# Designing a minibinder against a bacterial error-prone DNA polymerase

The target is a bacterial error-prone DNA polymerase, represented here by a sequence that may cover just one domain. The binder is a 65-residue miniprotein.

Target sequence: MPAYVPLQVATNYSFLRGASHPDELFGRAKALGLRAIGVTDHNSLAGIVRAHRAAGEHGLRLVVGCRLDLEDMPPVLVYPTDREAYGRLCRLLTLGKKRAGKGGFSLTWRDLEREGAGLLLIFTEN

Starting binder: MSNLEKFEKILDKQGVDYTVEELKDEDGNTAYRIVTDKGIPIIVLEDNSLFSFTASLLKIPEFNQ

Modelled complex:
């Protein structure tokens, strides 16, 4: 049987009510016998450094991801598959925040298309 | 309307060319791989697809250390 890996986990860096701090999240994952967690915070990678550290401390794998809002599509989950794709995702997030100003976020499908090399995208409507 | 149909309509509206490949997981659930004209892979899940997705993503390389 393939091991279960939850891939849409949000941390408190998504500002979702009830979301766990990365340390708590990976501690629980360890207690449950999981090998990896995918973190997809909303329009942000701000929690990824903490999550990476927490994963290492508990001997677990982090699958880096992000839940990305788009103006012209429903939100998509994005997972960089290499370091260059991670960098492109960081620039894309910076663009979205800069374009919209304080507290906002604005990206289009074309923006994602332009920077999307090496990203795995998942669409699943809530 | 299925998630595949919803996503196809959005791509059509944006003028994005794409191909669709049907995927089956080991439980017989269906997902779709869409590859756009830029070569961006998109997985469309109808629901309950974390199990098939988990199996696929176990092969993603860890690049942060």
């Amino acid at each position: 049987m393939p091991a279960y890996v939850p891939l849409q986990v949000a941390t408190n860096y998504s500002f979702l009510r009830g979301a766990s701090h990365p340390d708590e999240l990976f501690g629980r994952a360890k207690a449950l016998g999981l090998r990896a967690i995918g973190v997809t915070d909303h329009n942000s990678l701000a929690g990824i450094v903490r999550a990476h550290r927490a994963a290492g401390e508990h001997g677990l794998r982090l699958v880096v991801g992000c839940r990305l809002d788009l103006e012209d599509m429903p939100p998509v989950l994005v997972y960089p598959t290499d370091r260059e794709a991670y960098g492109r995702l960081c620039r894309l997030l910076t663009l979205g925040k800069k374009r919209a100003g304080k507290g906002g976020f604005s990206l289009t499908w074309r923006d994602l298309e332009r920077e999307g090399a090496g990203l795995l995208l998942i669409f699943t409507e809530n | 309307m299925s998630n595949l149909e919803k996503f196809e309509k959005i791509l059509d509206k944006q003028g994005v060319d794409y191909t669709v490949e049907e995927l089956k997981d080991e439980d017989g659930n269906t997902a779709y791989r869409i590859v756009t004209d830029k070569g961006i892979p998109i997985i469309v899940l109808e629901d309950n697809s974390l199990f098939s997705f988990t199996a696929s993503l176990l092969k993603i390389p860890e690049f942060n250390q």

The site on the target includes the strand from L120 to F123, the loop after it, a helix bearing W109 and E113, and the loop from D72 to P74. It extends to the target's N-terminal region and the stretches around R61 and P80.

All structures here are models of the binder with its target, and all outcomes are computed from them, not measured. Each variant is built on and compared with the template, the best design up to that point. Changes always refer to binder residues.

## Variant 1

Q: What happens with P41F in the binder's third strand and F63M in its tail?

A: Computed binding stays about level, and the template is kept. P41 makes a backbone hydrogen bond with target L121, whereas F41 only grazes that residue. M63 retains the phenylalanine's contacts with target P80 and Y86 and adds V64, so a flexible hydrophobic side chain seems able to stand in for the ring.

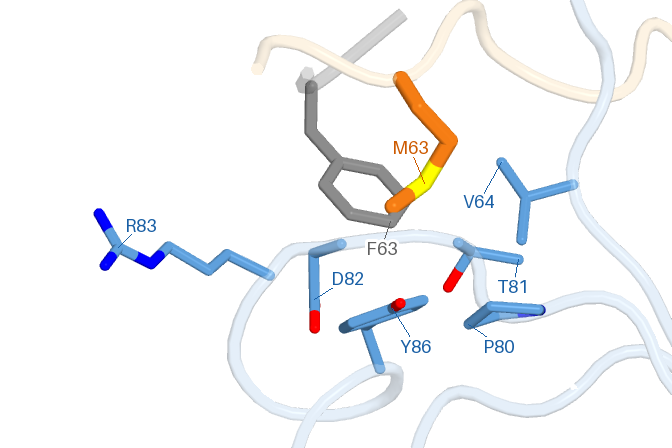
F63M near target V64, P80 and Y86, with the old side chain in gray, the new one in orange and target residues in blue. The close-ups each come from a single predicted structure, whose polar contacts are dashed; a bond that most other predictions lack is treated as absent in the text.

## Variant 2

Q: How does the binder fare with T36N in its second strand and L58E in its second helix?

A: Computed binding goes down, so neither change is adopted. Position 36 skims target W109 before and after. L58 lightly touches target V5 and R61, while E58 finds no lasting partner. These small differences explain little, though asparagine suits a strand less well than threonine, and glutamate puts a charge on a formerly hydrophobic spot.

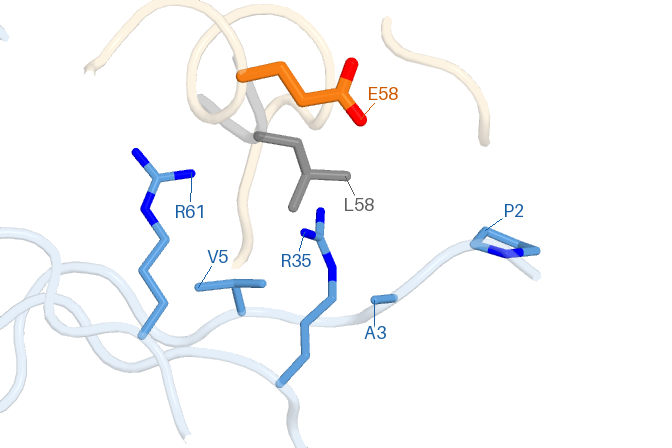
L58E, shown with target V5, R35 and R61.

## Variant 3

Q: What follows from I43G in the third strand together with N64Y in the tail?

A: Computed binding goes down, and the template stands. G43 keeps the backbone hydrogen bonds to target L121 and F123, and position 64 has no regular contact as either residue. The contacts therefore give no reason. Possibly glycine loosens a strand that the branched isoleucine helps hold extended.

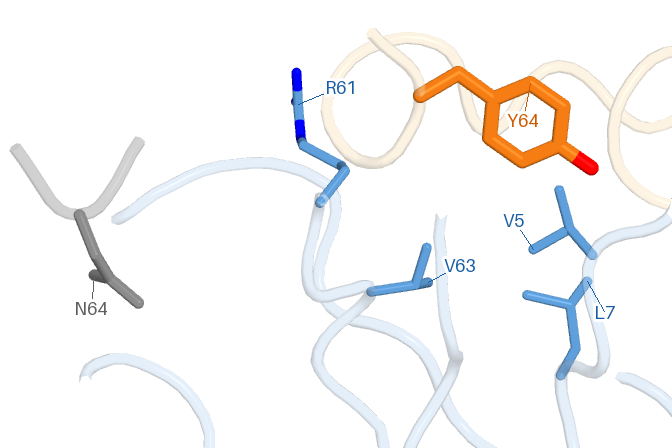
N64Y with target V5, L7, R61 and V63, the old binder overlaid on the new pose.

## Variant 4

Q: What is the effect of I10M and L11P in the first helix, I40E in the third strand and L57P in the second helix?

A: Computed binding goes down sharply, and the variant is discarded. The model cannot place this binder reliably. In the template, I10 lies against target M73 and P74, L11 against W109, I40 against E113, G116 and L121, and L57 against L7 and L120. Prolines could break both helices, and E40 could repel target E113, but no single cause can be picked out.

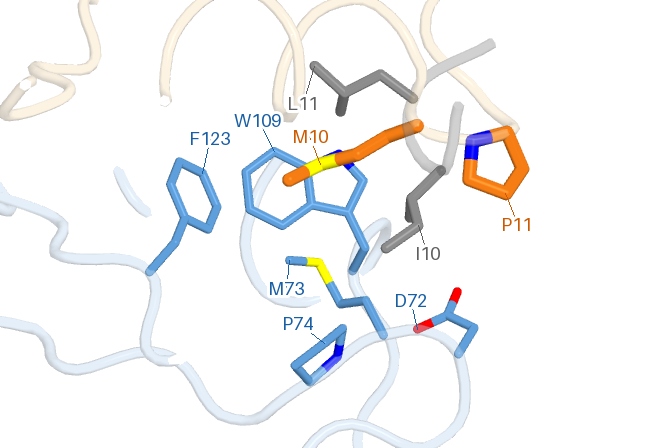
I10M and L11P, shown with target M73, P74 and W109.

## Variant 5

Q: What do K38R in the loop before the third strand and L57I in the second helix do?

A: Computed binding is essentially unchanged, as is the template. K38 rests against target E113, and R38 adds a salt bridge to it but also approaches the positive target R110. I57 gives up leucine's contacts with target L7 and L120. The gains and losses may cancel, or each may matter little.

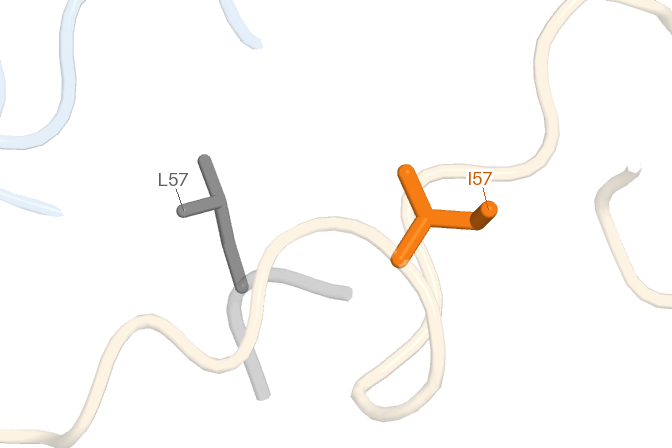
L57I, with the old binder overlaid on the new pose and no target residue near enough to draw.

## Variant 6

Q: What comes of N3D and K6R, both in the first helix?

A: Computed binding goes down steeply, and both changes are dropped. In the template, N3 leans on target F123 and K6 forms a salt bridge with target E125. The variant has no trustworthy placement to compare. Aspartate might be repelled by E125, and arginine might fit differently from lysine despite its equal charge.

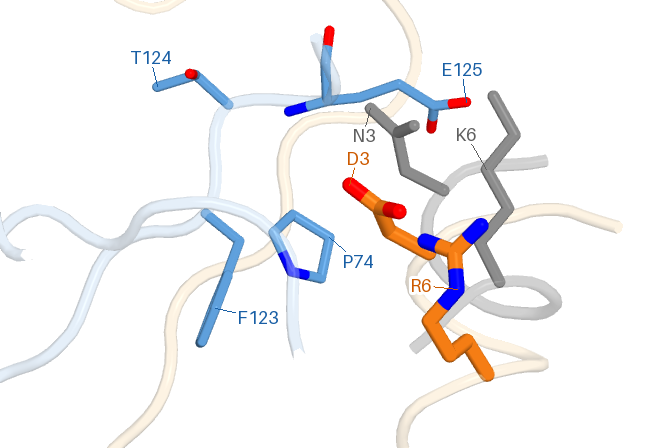
N3D and K6R, shown with target P74, F123 and E125.

## Variant 7

Q: Where do F53Q in the second helix and N64D in the tail leave the design?

A: Computed binding holds roughly steady, so the template remains. Position 53 makes no consistent contact either way. Unlike N64, D64 hydrogen bonds to target H52 and, through its backbone, to R83. Binder F51, A55 and I60 also gain contacts, showing that a busier modelled interface need not be a better one.

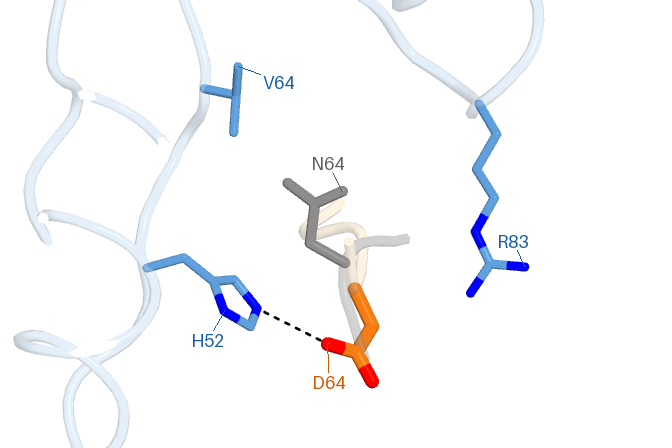
N64D, shown with target H52, V64 and R83.

## Variant 8

Q: What results from Q14N in the first helix and N48E in the loop after the third strand?

A: Computed binding goes up, and this variant becomes the template. The shorter N14 only brushes target D72, where Q14 sat against it. E48 comes lightly into reach of target Q8 and T124, where N48 had no regular partner. Such faint contacts do not account for the gain, and the credit belongs to the pair.

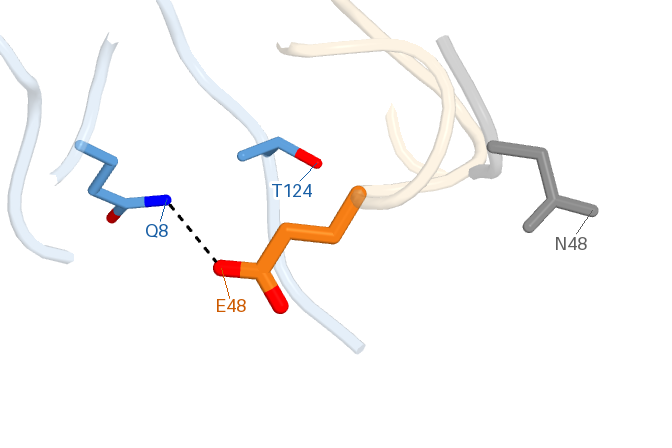
N48E with target Q8 and T124, the old binder overlaid on the new pose.

## Variant 9

Q: How does the template respond to L45F in the third strand plus N64D in the tail?

A: Computed binding goes down, and neither change carries forward. F45 keeps leucine's contact with target I122 and its backbone hydrogen bonds to F123 and T124. D64 turns a light touch on target H52 into a hydrogen bond, while binder N3 loses contact with target E125. Since N64D was tolerated in variant 7, the bulkier ring at 45 is the likelier cause, though it is not tested alone.

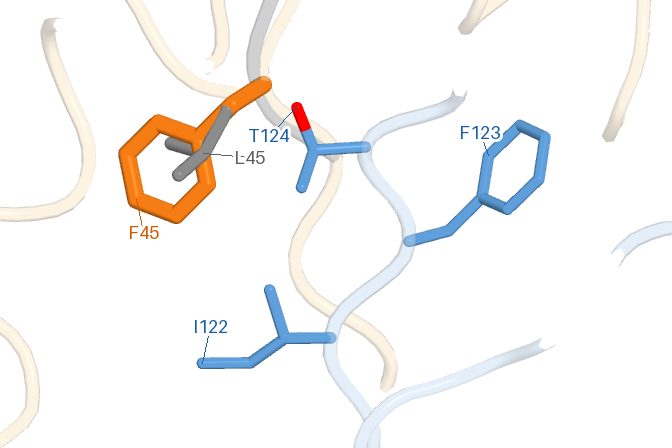
L45F, shown with target I122, F123 and T124.

## Variant 10

Q: What happens when I40V and P41L alter neighbouring residues in the third strand?

A: Computed binding goes up, making this the new template. V40 keeps isoleucine's contacts with target E113 and L121 and also meets W109. L41 preserves the backbone hydrogen bond with target L121 and adds a side-chain contact with L120. Both new contacts are hydrophobic, and leucine fits a strand more easily than proline, so either change could contribute.

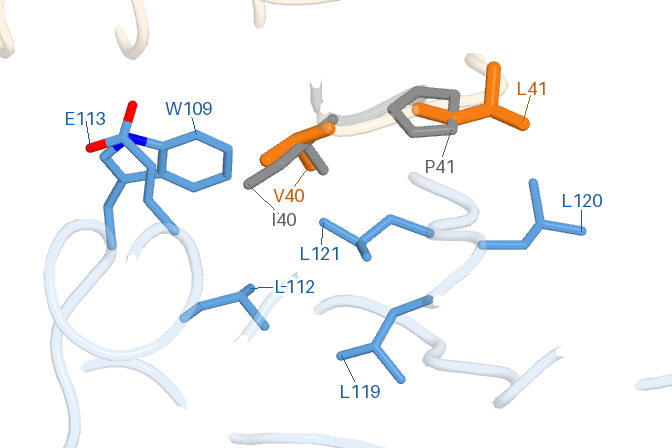
I40V and P41L, shown with target W109, E113, L120 and L121.

## Variant 11

Q: What is the result of F7A in the first helix, L41P and I43L in the third strand, and F63Y in the tail?

A: Computed binding goes down a long way, and the template is retained. A7 still touches target F123 but no longer M73, and binder L11 loses target W109. P41 gives up both the contact with target L120 and the hydrogen bond with L121. L43 adds a contact with target I122, while Y63 trades target V64 and Y86 for V63, P80 and T81. The thinner hydrophobic contact and weaker strand pairing plausibly outweigh the additions.

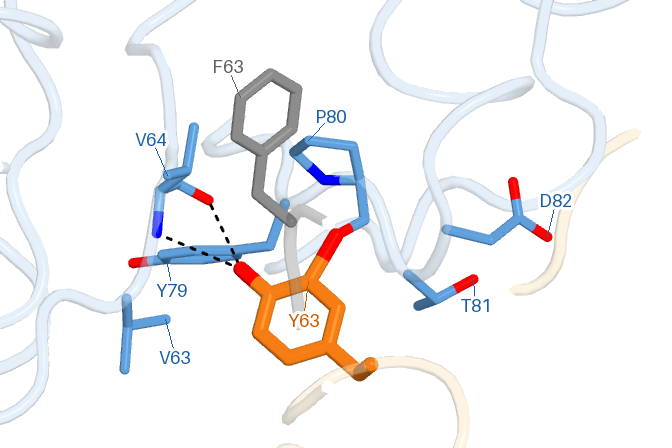
F63Y with target V63, V64, P80 and T81, the old binder overlaid on the new pose.

## Variant 12

Q: What do K6T in the first helix and I43W in the third strand bring about?

A: Computed binding goes down by a wide margin, so both are set aside. T6 stays against target F123 but cannot make lysine's salt bridge with E125. W43 keeps its backbone bonds and adds contacts with target L120 and I122. The binder settles in a different position, with its A55, I60 and P61 losing contacts. The missing charge, crowding by tryptophan, or both may be responsible.

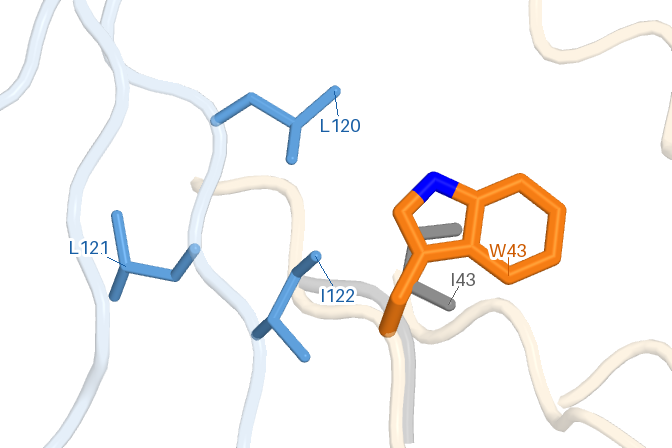
I43W, shown with target L120, L121 and I122.

## Variant 13

Q: How does the design fare with I10G in the first helix, T54A in the second, and P61M and F63Y in the tail?

A: Computed binding goes up, and all four changes enter the template. G10 largely gives up target M73, but binder L11 now reaches it and F7 spreads onto target P74 and V76, perhaps using the freed space. Position 54 stays against target I122.

In the tail, M61 lies against target A36 and R61, where proline touched T81. Y63 moves from target V64 and Y86 to T81 and L120. Both form backbone hydrogen bonds to target R61, which for M61 may reflect gaining the backbone NH that proline lacks. The benefit cannot be assigned to one change.

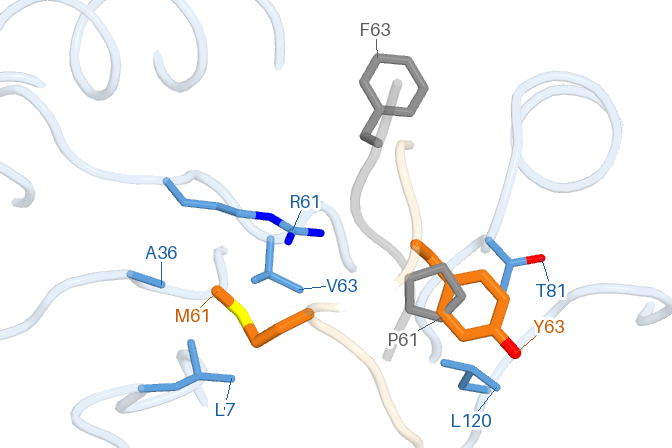
F63Y and P61M with target A36, R61, T81 and L120, the old binder overlaid on the new pose.

## Variant 14

Q: What follows from S52A and A54T in the second helix, with M61Y and Q65N in the tail?

A: Computed binding goes down, leaving the template in place. A52 lacks the hydroxyl that hydrogen bonds to the backbone of target V5, and T54 only skims target I122. Y61 leaves target A36 and R61 for V64 and the region around P80. N65 loses glutamine's hydrogen bonds to the backbone of target V64 and P80. The tyrosine's new contacts apparently fail to make up for these losses.

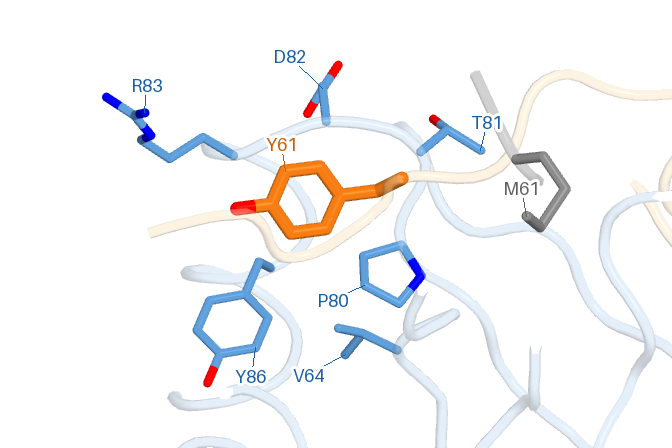
M61Y with target V64, P80, T81 and Y86, the old binder overlaid on the new pose.

## Variant 15

Q: What is the outcome of N3L and F7A in the first helix, with L41F and I43F in the third strand?

A: Computed binding goes down heavily, and nothing is carried forward. L3 loses asparagine's hydrogen bond to the backbone of target E125. F7 touches target M73, P74, V76, W109 and F123, of which A7 keeps only F123. Position 41 still just grazes target L121, and F43 adds L120. Emptying the hydrophobic patch around position 7 is a likely contributor, as in variant 11.

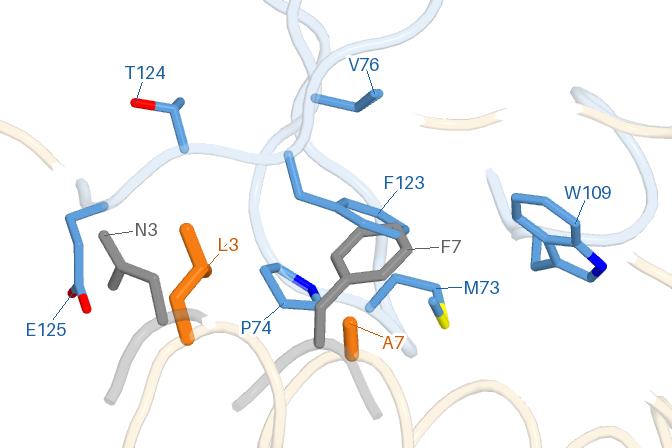
F7A and N3L, shown with target M73, P74, V76, W109, F123 and E125.

## Variant 16

Q: What happens with D47E and E48K in the loop after the third strand?

A: Computed binding goes down markedly, and the template is kept. Before and after, both positions only brush target T124, with 48 also near N126. The binder repositions, however, and its N3 loses target E125 while its I42 loses target I122. The loop's own contacts do not explain this, but the charge reversal or an altered loop shape might.

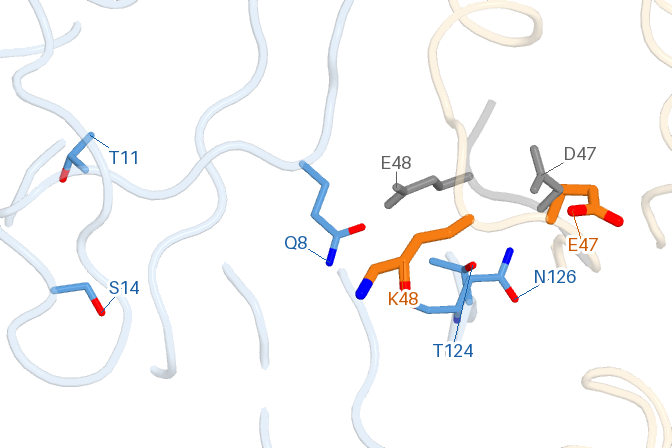
E48K and D47E, shown with target Q8, T124 and N126.

## Variant 17

Q: What do N14Y in the first helix and I43L in the third strand do together?

A: Computed binding goes down, so the variant is not kept. Y14 exchanges a hydrogen bond to the backbone of target D72 for one to E71, and also reaches M73, W109 and R110. L43 keeps the strand's backbone bonds. Binder I42, F51 and A54 all lose target I122, suggesting that the gains at the edge come at the expense of the centre.

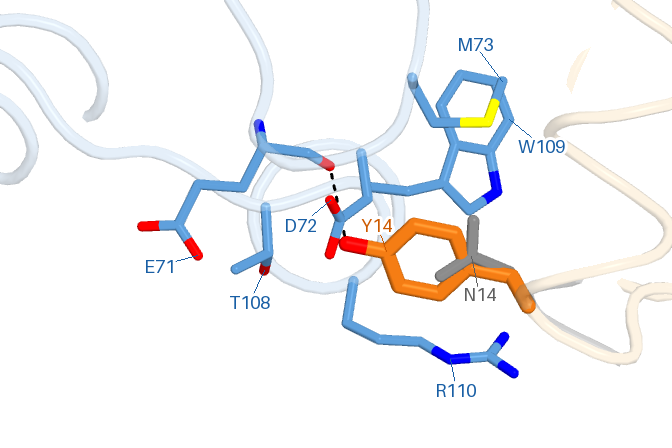
N14Y, shown with target E71, D72, M73, W109 and R110.

## Variant 18

Q: How does the template respond to N3L in the first helix and Y63E in the tail?

A: Computed binding goes down substantially, and both changes are rejected. L3 stays against target F123 but loses the hydrogen bond to E125. E63 keeps none of tyrosine's contacts with target R61, T81 and L120, perhaps because a charge suits that partly hydrophobic surface poorly. The binder moves, and its I42 and F51 part from target I122.

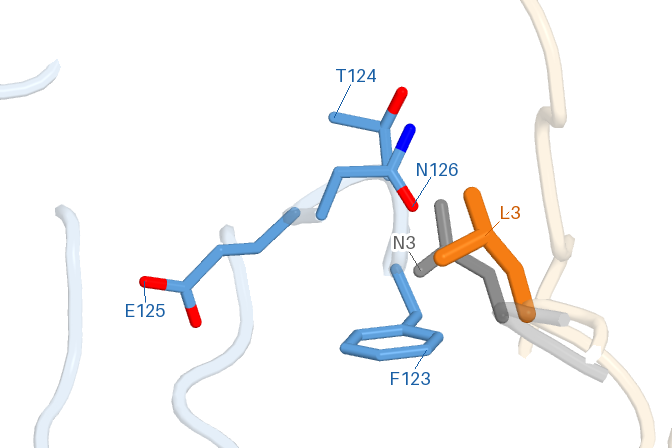
N3L, shown with target F123, T124 and E125.

## Variant 19

Q: What comes of K6R in the first helix and M61A in the tail?

A: Computed binding goes down, and the template stays. R6 touches target F123 but, although positive, makes no salt bridge with E125. A61 is too short to keep methionine's contact with target A36 and only brushes R61. Binder Y63 and Q65 also lose hydrogen bonds, suggesting that M61 helps seat the whole tail.

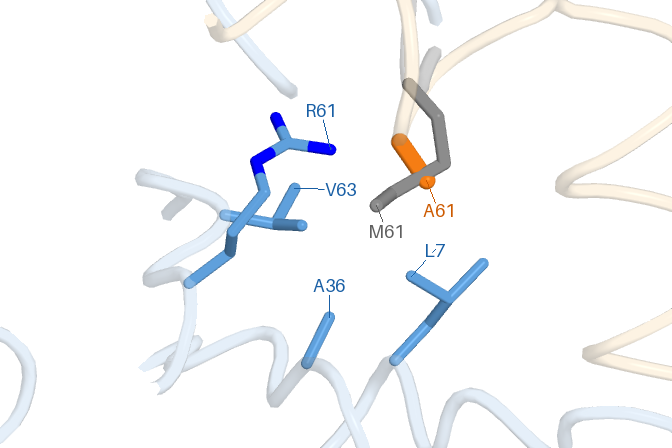
M61A, shown with target A36, R61 and V63.

## The final design

The best design overall is variant 13, which carries I10G, Q14N, I40V, P41L, N48E, T54A, P61M and F63Y. Its computed binding is far above that of the starting binder, and its interface is modelled with confidence.

Final binder: MSNLEKFEKGLDKNGVDYTVEELKDEDGNTAYRIVTDKGVLIIVLEDESLFSFAASLLKIMEYNQ

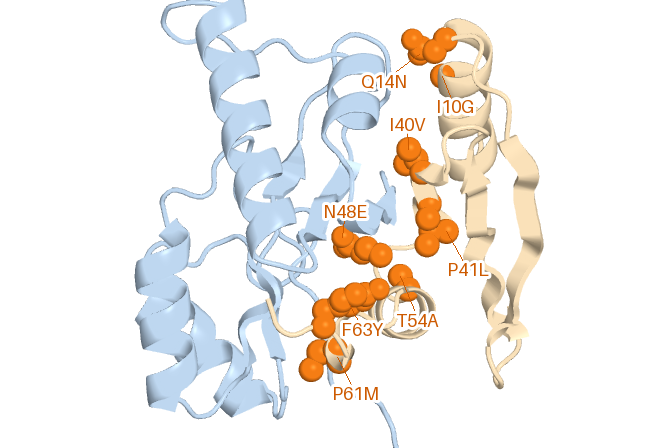
The whole final complex, with the target in pale blue, the binder in pale orange and side chains that differ from the start as orange spheres.

## What this target wants from a binder

Because the changes come in groups, preferences at single positions are inferences. The predictions favor a binder strand that pairs with target L121 to T124 through the backbone of positions 43 and 45. Medium-sized aliphatic side chains suit it: V40, L41, I42, I43, V44 and L45. Every variant replacing I43 does worse in the models, even with its backbone bonds intact.

In the binder's first helix, the predictions favor a large hydrophobic F7, supported by L11, over the target patch formed by M73, P74, V76, W109 and F123. N3 supplies a hydrogen bond and K6 a salt bridge to target E125, while the small polar N14 meets target D72. Position 10 can be as small as glycine.

In the second helix, the favored design covers target I122 with F51, A54 and L58, and S52 hydrogen bonds to target V5. Its tail sets hydrophobic I60, M61 and Y63 against the surface around target R61 and L120, with Q65 bonding to target backbone.

The predictions argue against proline in the helices or at 41, alanine at 7, glutamate at 40, 58 or 63, and replacing N3, K6 or the acidic D47 and E48 pair. Bulky aromatics at 14, 43, 45 or 61 also appear only in poorer variants, even where they add contacts.